# A nanobody against a PTS EIIA type-4 domain

The surface covered by this nanobody combined hydrophobic side chains from neighbouring helices with a rim of polar loops. It belonged to a PTS EIIA type-4 domain-containing protein from Bacilli. Every statement about binding here rests on computed structures, and nothing was measured.

Target sequence: MRSVILVGHGDGCLGMKQSAESILGEQSNLTAISLGMSEGMESYVSRLEKTISEQEQFGFNEWLILSDIKGGTPSNVATLVAKNSSIIHVVSGYHLAMILTACTNETILPDDLIQETTQMIQKII

Starting nanobody: EVQLVESGGGQVETGGSLRLSCQASGSTGDIIREAWFRQRPGKEREFVATILPQVGMITYGSSVKGRFTISRDNAKSTVYLQMNSLKPEDTAVYYCYARGWNSPSWGQGTQVTVSS

Modelled complex:
């Protein structure tokens, strides 16, 4: 069972979880961990590691971490936590379609997730 | 509560096509996600396709992408699965899935058999 974790600056990822659930209903496999305005890197690493450890005890065995922007603290922390893991993957630059797809296509590979959902970013007019 | 009834299963030759239907009844206005799953012989149930009616977003499992198409007729509360270029490995029981805000519902399943 795969867990989807949103990581990002401030309340942005909390709002993205709420938006996804306003469309999908409650998603027990979707978690958001926001970096606080004054939160240090060490505290944020500990919160992410604790979340993964608790979810492992609930039967999750794979993690897909979606970060707001590559190079930001949330993305760098997710990368550090996923280092040398075959079961934790990190994708940066989330948007609503990426989150919806990750939640409803539970076995989609990260490269396929990127390819499929990047095509949903379009000039409409 | 939503009740789901699948139809359109059967036997077809390799390379053939079938169209599955899933008729929903009951509290159909509460449906927020519809999907198809399948269970191949000796395998766990696997994801096939999803449609999100509120936003029209669709996604497919990797093994069927490009060959299968999910669609919805809102007036009939019916979801379809068009299955083209069928292979023996597509032989499975196909299940319709619908989720409302409160609970999911499953159909009874329909058998699809693809012969060599």
């Amino acid at each position: 069972m795969r867990s989807v974790i949103l990581v990002g600056h401030g309340d942005g990822c909390l709002g993205m979880k709420q938006s996804a659930e306003s469309i999908l209903g409650e998603q027990s496999n979707l978690t958001a961990i926001s970096l606080g305005m004054s939160e240090g890197m060490e505290s944020y690493v500990s919160r992410l590691e604790k979340t993964i450890s608790e979810q492992e005890q609930f039967g999750f065995n794979e993690w897909l971490i979606l970060s707001d922007i590559k190079g930001g603290t949330p993305s760098n922390v997710a990368t550090l936590v996923a280092k040398n893991s075959s079961i934790i993957h990190v994708v940066s630059g989330y948007h609503l379609a990426m989150i919806l797809t990750a939640c409803t296509n539970e076995t989609i590979l990260p490269d396929d997730l990127i390819q499929e959902t990047t095509q949903m970013i379009q000039k409409i007019i | 509560e939503v009740q789901l009834v699948e139809s359109g299963g059967g036997q077809v030759e390799t390379g053939g096509s079938l169209r599955l239907s899933c008729q929903a009844s009951g509290s159909t206005g509460d449906i927020i996600r519809e999907a198809w799953f399948r269970q191949r012989p000796g395998k766990e149930r696997e994801f096939v396709a999803t449609i999100l009616p509120q936003v029209g977003m669709i996604t497919y499992g990797s093994s069927v992408k490009g060959r299968f198409t999910i669609s919805r007729d809102n007036a009939k509360s019916t979801v379809y699965l068009q299955m083209n270029s069928l292979k023996p490995e597509d032989t499975a029981v196909y299940y319709c899935y619908a989720r409302g805000w409160n609970s999911p519902s499953w159909g009874q399943g329909t058998q699809v058999t693809v012969s060599s």

Numbering runs sequentially along each chain, without an antibody scheme. Mutations were always in the binder, and each step was compared with the incumbent, the best design so far.

## Step 1: Leu52Phe and Arg99Gly

Let's talk about Leu52Phe and Arg99Gly. Leu52 in CDR2 rested on target Leu24 and Leu100, while Arg99 in CDR3 hydrogen-bonded to the target's Glu26 backbone. The pair badly hurt predicted binding and was dropped. No reliable pose emerged, perhaps because the ring crowded the leucines or because glycine has no side chain to donate a hydrogen bond.

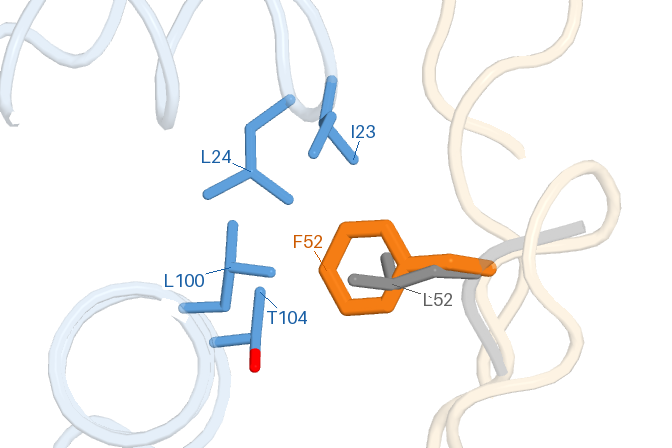
Leu52Phe overlaid on the earlier pose near target Leu24 and Leu100, with the old side chain gray, the new one orange and target residues blue. These views use one predicted model apiece and draw its polar contacts as dashes; the description keeps to bonds found in a majority of the models.

## Step 2: Met57Arg

Met57 in CDR2 lay against target Leu100, Thr101 and Met120. Due to Met57Arg, the modelled interaction was severely undermined, and methionine stayed. The complex could not be placed confidently, probably because this largely nonpolar patch offered little to compensate a buried charge.

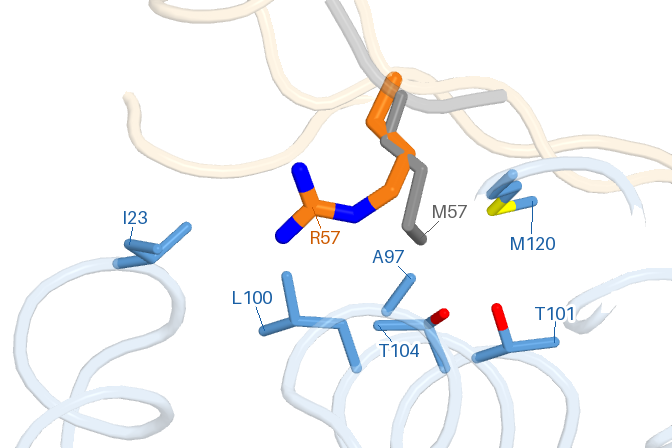
Met57Arg overlaid on the earlier pose near target Leu100, Thr101 and Met120.

## Step 3: Leu52Glu, Ile58Leu and Arg99Asn

Beside Leu52's leucine contacts and Arg99's backbone bond, Ile58 in CDR2 only grazed target Met120. The predicted change in binding was a large decrease, and the variant was discarded. It had no dependable pose. A carboxylate among leucines was a plausible cause, though not an isolated one.

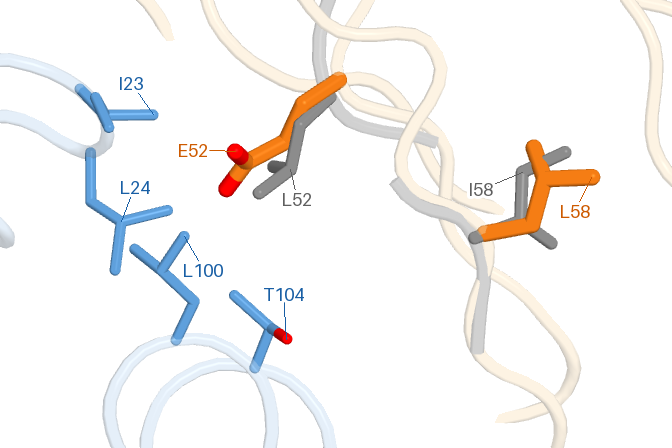
Leu52Glu and Ile58Leu overlaid on the earlier pose near target Leu24 and Leu100.

## Step 4: Leu52Phe, Gln54Ile and Trp101Ser

Along with Leu52, this step changed Gln54 in CDR2, which brushed target Ser22 and Ile23, and Trp101 in CDR3, which covered Ser22 and Gly25. The set greatly harmed predicted binding and was rejected. Again no pose was convincing. Both Phe52 variants had fared poorly, but each carried other mutations.

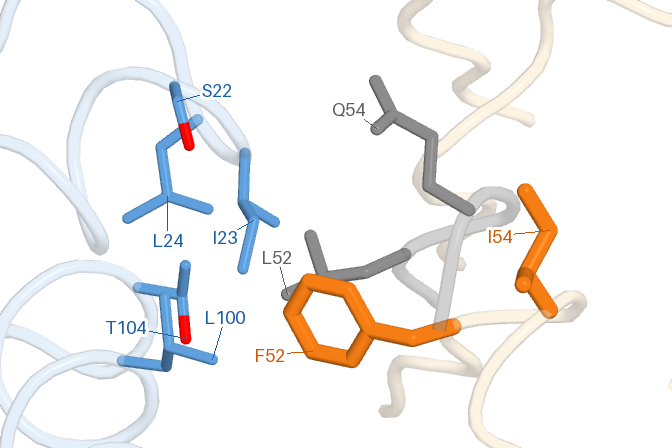
Leu52Phe and Gln54Ile near target Ser22, Ile23, Leu24 and Leu100.

## Step 5: Val55Leu and Arg99Lys

Val55 in CDR2 sat on target Ile23, and Arg99 bonded to the Glu26 backbone. With these mutations the computed interaction was reinforced, giving a new incumbent. Leu55 only skimmed Ile23 and Leu100, Lys99 bonded to the Leu24 backbone, and binder Thr50 gained a hydrogen bond to the target's Thr104 backbone. Lysine preserved a charged donor and may have let the binder settle differently, but the credit could not be divided.

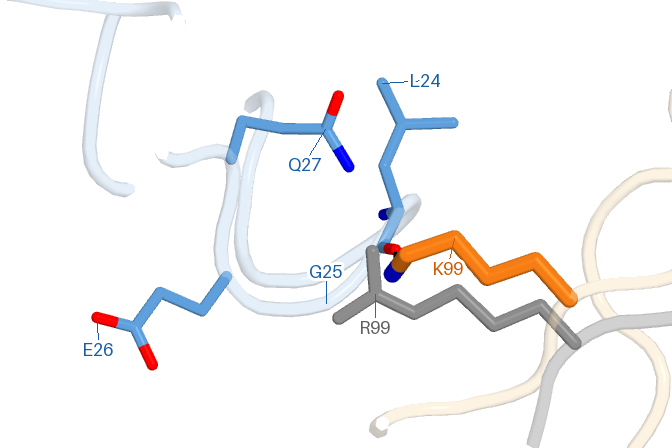
Arg99Lys beside target Leu24, Gly25, Glu26 and Gln27.

## Step 6: Pro53Ile

Pro53 in CDR2 had no lasting contact with the target. Predicted binding decreased with isoleucine, so proline remained. Ile53 made no steady contact either. Binder Leu55 now leaned on target Ile23, but Arg33 lost its salt bridge to target Glu106, and Thr50 its backbone bond. Proline's rigidity may have helped to shape the loop.

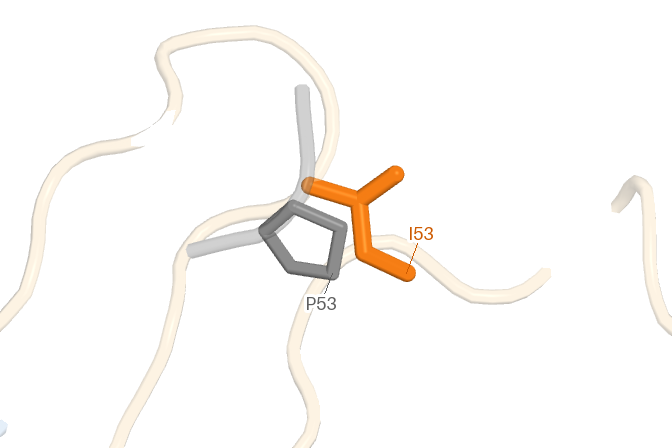
Pro53Ile, with no target residue close enough to be drawn.

## Step 7: Arg33Ser and Gly100Ser

Let's turn to CDR1, where Arg33 packed against target Thr104, bonded to its backbone and paired with Glu106. Binder Gly100 in CDR3 lightly touched target Leu24. The two serines sharply hurt predicted binding and were not kept. No trustworthy pose remained. Ser33 may have been too short, or the loop may have needed glycine's flexibility.

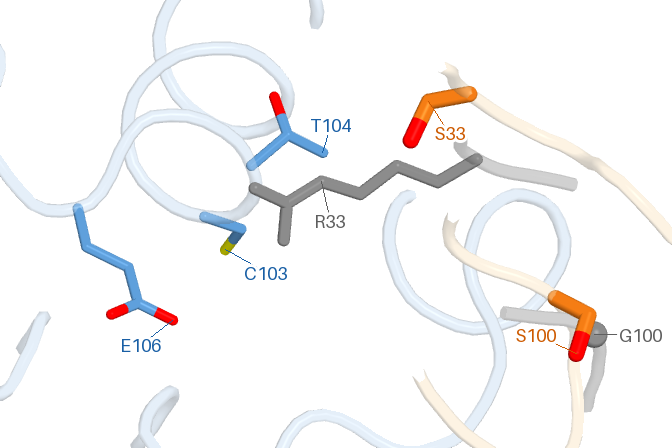
Arg33Ser and Gly100Ser near target Cys103, Thr104 and Glu106.

## Step 8: Arg33Tyr

Arg33 still held target Thr104 and Glu106. Due to Arg33Tyr, the modelled interaction was strengthened, and this design became the incumbent. Tyr33 packed on Leu24 and Thr104 and hydrogen-bonded to Gln27. Binder Trp101 gained a backbone-to-backbone bond with target Glu26, while Lys99 lost its bond to Leu24. Aromatic packing with a polar tip apparently outweighed an exposed salt bridge.

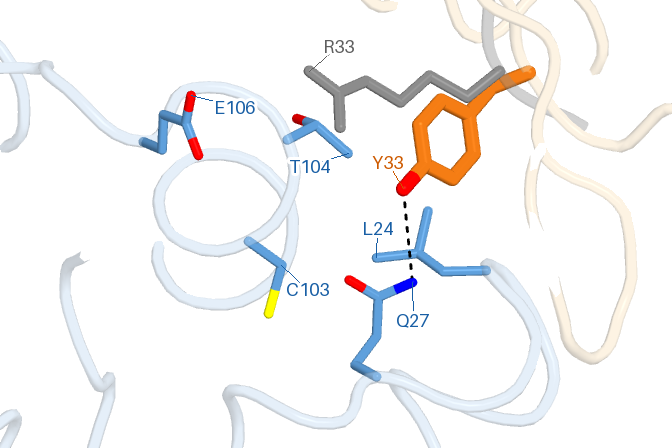
Arg33Tyr among target Leu24, Gln27, Thr104 and Glu106.

## Step 9: Tyr33Gln, Leu55Met and Gly100Gln

Tyr33 spanned target Leu24, Gln27 and Thr104, Leu55 rested on Ile23, and Gly100 grazed Leu24. Predicted binding showed a large decrease, and the incumbent stood. Met55 kept Ile23, but Gln33 scarcely reached Thr104 and Gln100 had no steady partner. Binder Thr50 and Trp101 lost their bonds to the target backbone, despite gains at Thr59, Lys65 and Lys99. Losing the ring probably contributed.

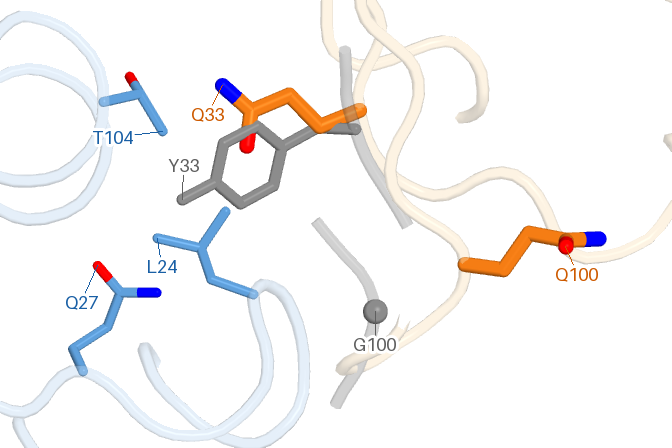
Tyr33Gln and Gly100Gln near target Leu24, Gln27 and Thr104.

## Step 10: Leu55Val, Trp101Gln and Asn102Arg

Leu55 touched target Ile23, Trp101 covered Glu21 and Gly25 while bonding to Glu26, and Asn102 in CDR3 barely met Glu26. This trio helped predicted binding, and all three were carried forward. Val55 kept Ile23, Gln101 kept the backbone bond, and Arg102 formed a salt bridge with Glu26. Binder Leu52, Gln54 and Met57 gained packing, although Thr50 lost its hold on target Thr104, and Thr59 its bond to Asn105. The charge pair and closer CDR2 packing may both have helped.

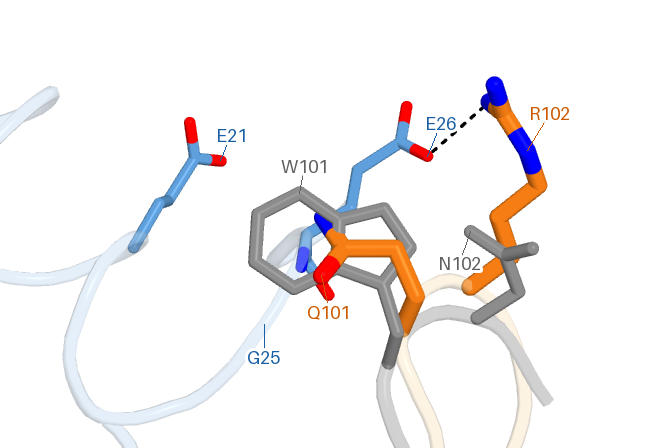
Trp101Gln and Asn102Arg beside target Glu21, Gly25 and Glu26.

## Step 11: Lys99Leu

In the incumbent, Lys99 bonded to the target's Glu26 backbone. With leucine, the computed interaction was deeply undermined, so lysine stayed. No credible pose was found. Leucine offered neither a charge nor a side-chain donor, which this polar loop probably required.

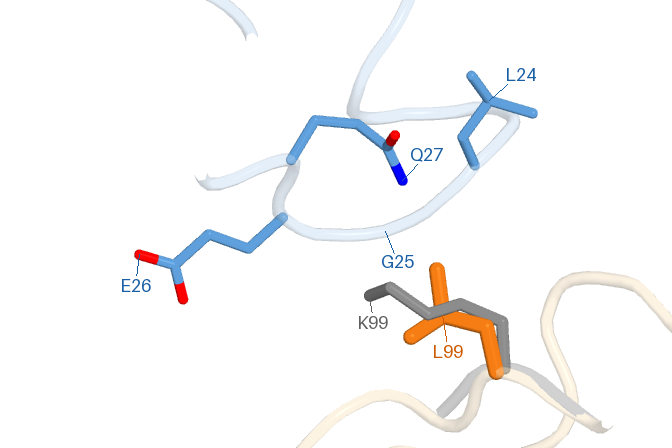
Lys99Leu overlaid on the earlier pose near target Leu24, Gly25, Glu26 and Gln27.

## Step 12: Ile32Lys

Ile32 in CDR1 packed against target Leu24. The predicted change in binding was an increase, and the variant took over as incumbent. Lys32 touched both Leu24 and Gly25. Its long aliphatic stem probably extended the packing while leaving the charge in solvent.

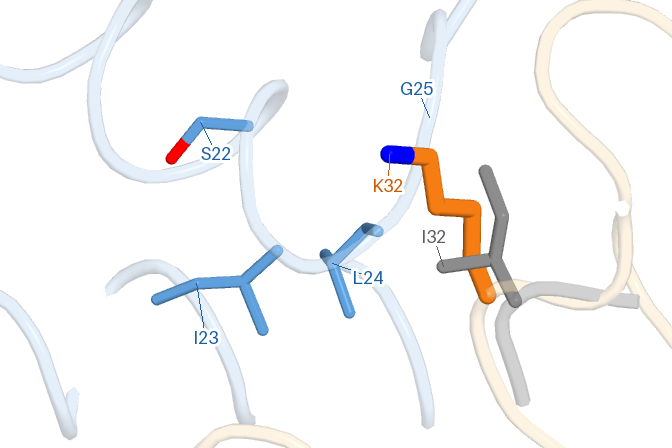
Ile32Lys beside target Ile23, Leu24 and Gly25.

## Step 13: Thr50Pro, Leu52Arg and Val55Met

Let's consider three CDR2 positions. Thr50 grazed target Thr104, Leu52 nestled against Ile23, Leu24 and Leu100, and Val55 touched Ile23. The mutations seriously hurt predicted binding and were abandoned. The pose became uncertain, possibly because arginine brought charge into the hydrophobic centre or proline distorted the strand.

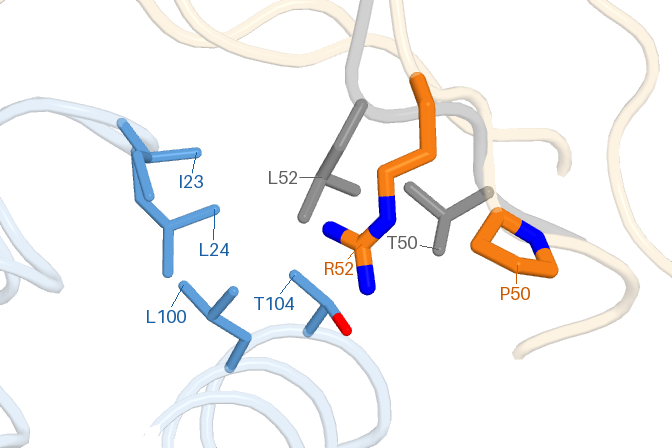
Leu52Arg and Thr50Pro overlaid on the earlier pose near target Ile23, Leu24, Leu100 and Thr104.

## Step 14: Thr50Ser

Thr50 made only glancing contact with target Thr104. With serine, the modelled interaction was essentially undisturbed, and the incumbent was retained. Ser50 touched Thr104 just as lightly, suggesting that the methyl group did little.

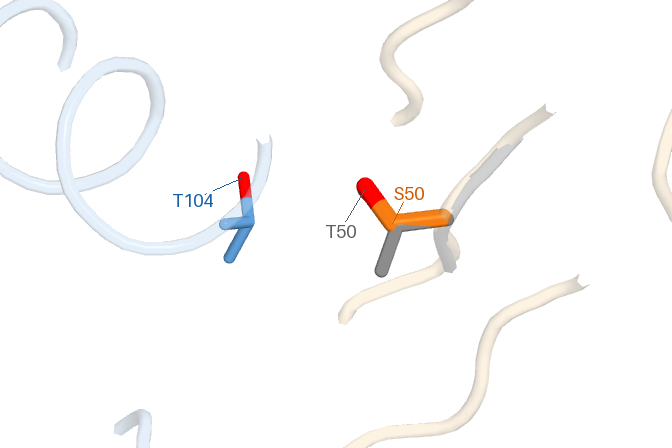
Thr50Ser beside target Thr104.

## Step 15: Tyr33Met and Lys99Asn

Tyr33 packed on target Leu24 and Thr104, and Lys99 bonded to the Glu26 backbone. Predicted binding showed a large decrease, and neither mutation was kept. Yet Met33 retained both partners, Asn99 bonded to the Leu24 and Glu26 backbones, and binder Thr50 gained packing on Thr104. Binder Lys32 did lose target Gly25, and Gln101 its backbone bond, but the contacts did not fully explain so large a drop.

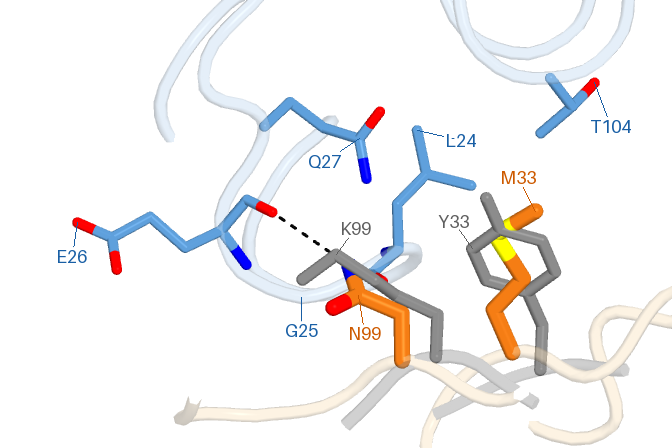
Lys99Asn and Tyr33Met near target Leu24, Glu26 and Thr104.

## The final design

The best design came from step 12, with a confidently modelled interface and far better predicted binding than the start. It carried Ile32Lys, Arg33Tyr, Arg99Lys, Trp101Gln and Asn102Arg, while position 55 had returned to valine.

Final nanobody: EVQLVESGGGQVETGGSLRLSCQASGSTGDIKYEAWFRQRPGKEREFVATILPQVGMITYGSSVKGRFTISRDNAKSTVYLQMNSLKPEDTAVYYCYAKGQRSPSWGQGTQVTVSS

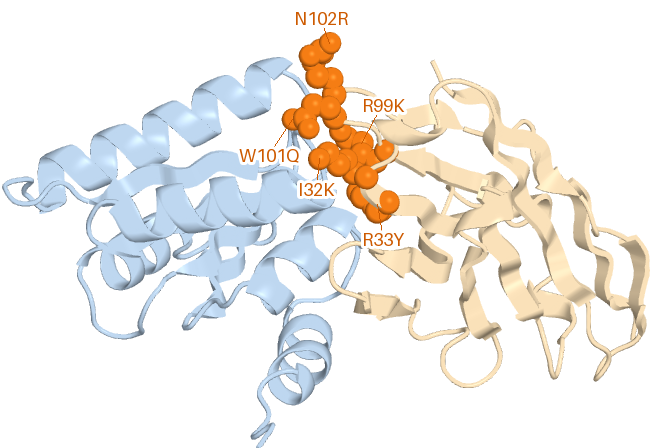
The final complex, with the target pale blue, the binder pale orange and side chains that differ from the start as orange spheres.

## What this target wanted

The predictions favored uncharged, nonaromatic side chains over target Ile23, Leu24, Ala97, Leu100 and Met120, supplied by binder Leu52, Val55 and Met57, with Pro53 probably shaping their loop. They preferred tyrosine at binder position 33, across Leu24 and Thr104, and lysine at 32, along Leu24 and Gly25.

At the rim, they favored hydrogen bonds to the target backbone: from Gln54 to Ser22, and from a basic residue at 99 and the main chain at 101 to Glu26. Arg102's salt bridge was less certain, since it was not among the final design's main contacts. Framework Phe47 packed on target Thr104 and Asn105, and Lys65 paired with Glu116, though neither binder position was varied.

The clearest things to avoid, in these predictions, were arginine at binder position 57, leucine at 99 and isoleucine at 53. Replacing Leu52, Tyr33 or Gly100 also went badly, but only ever alongside other mutations.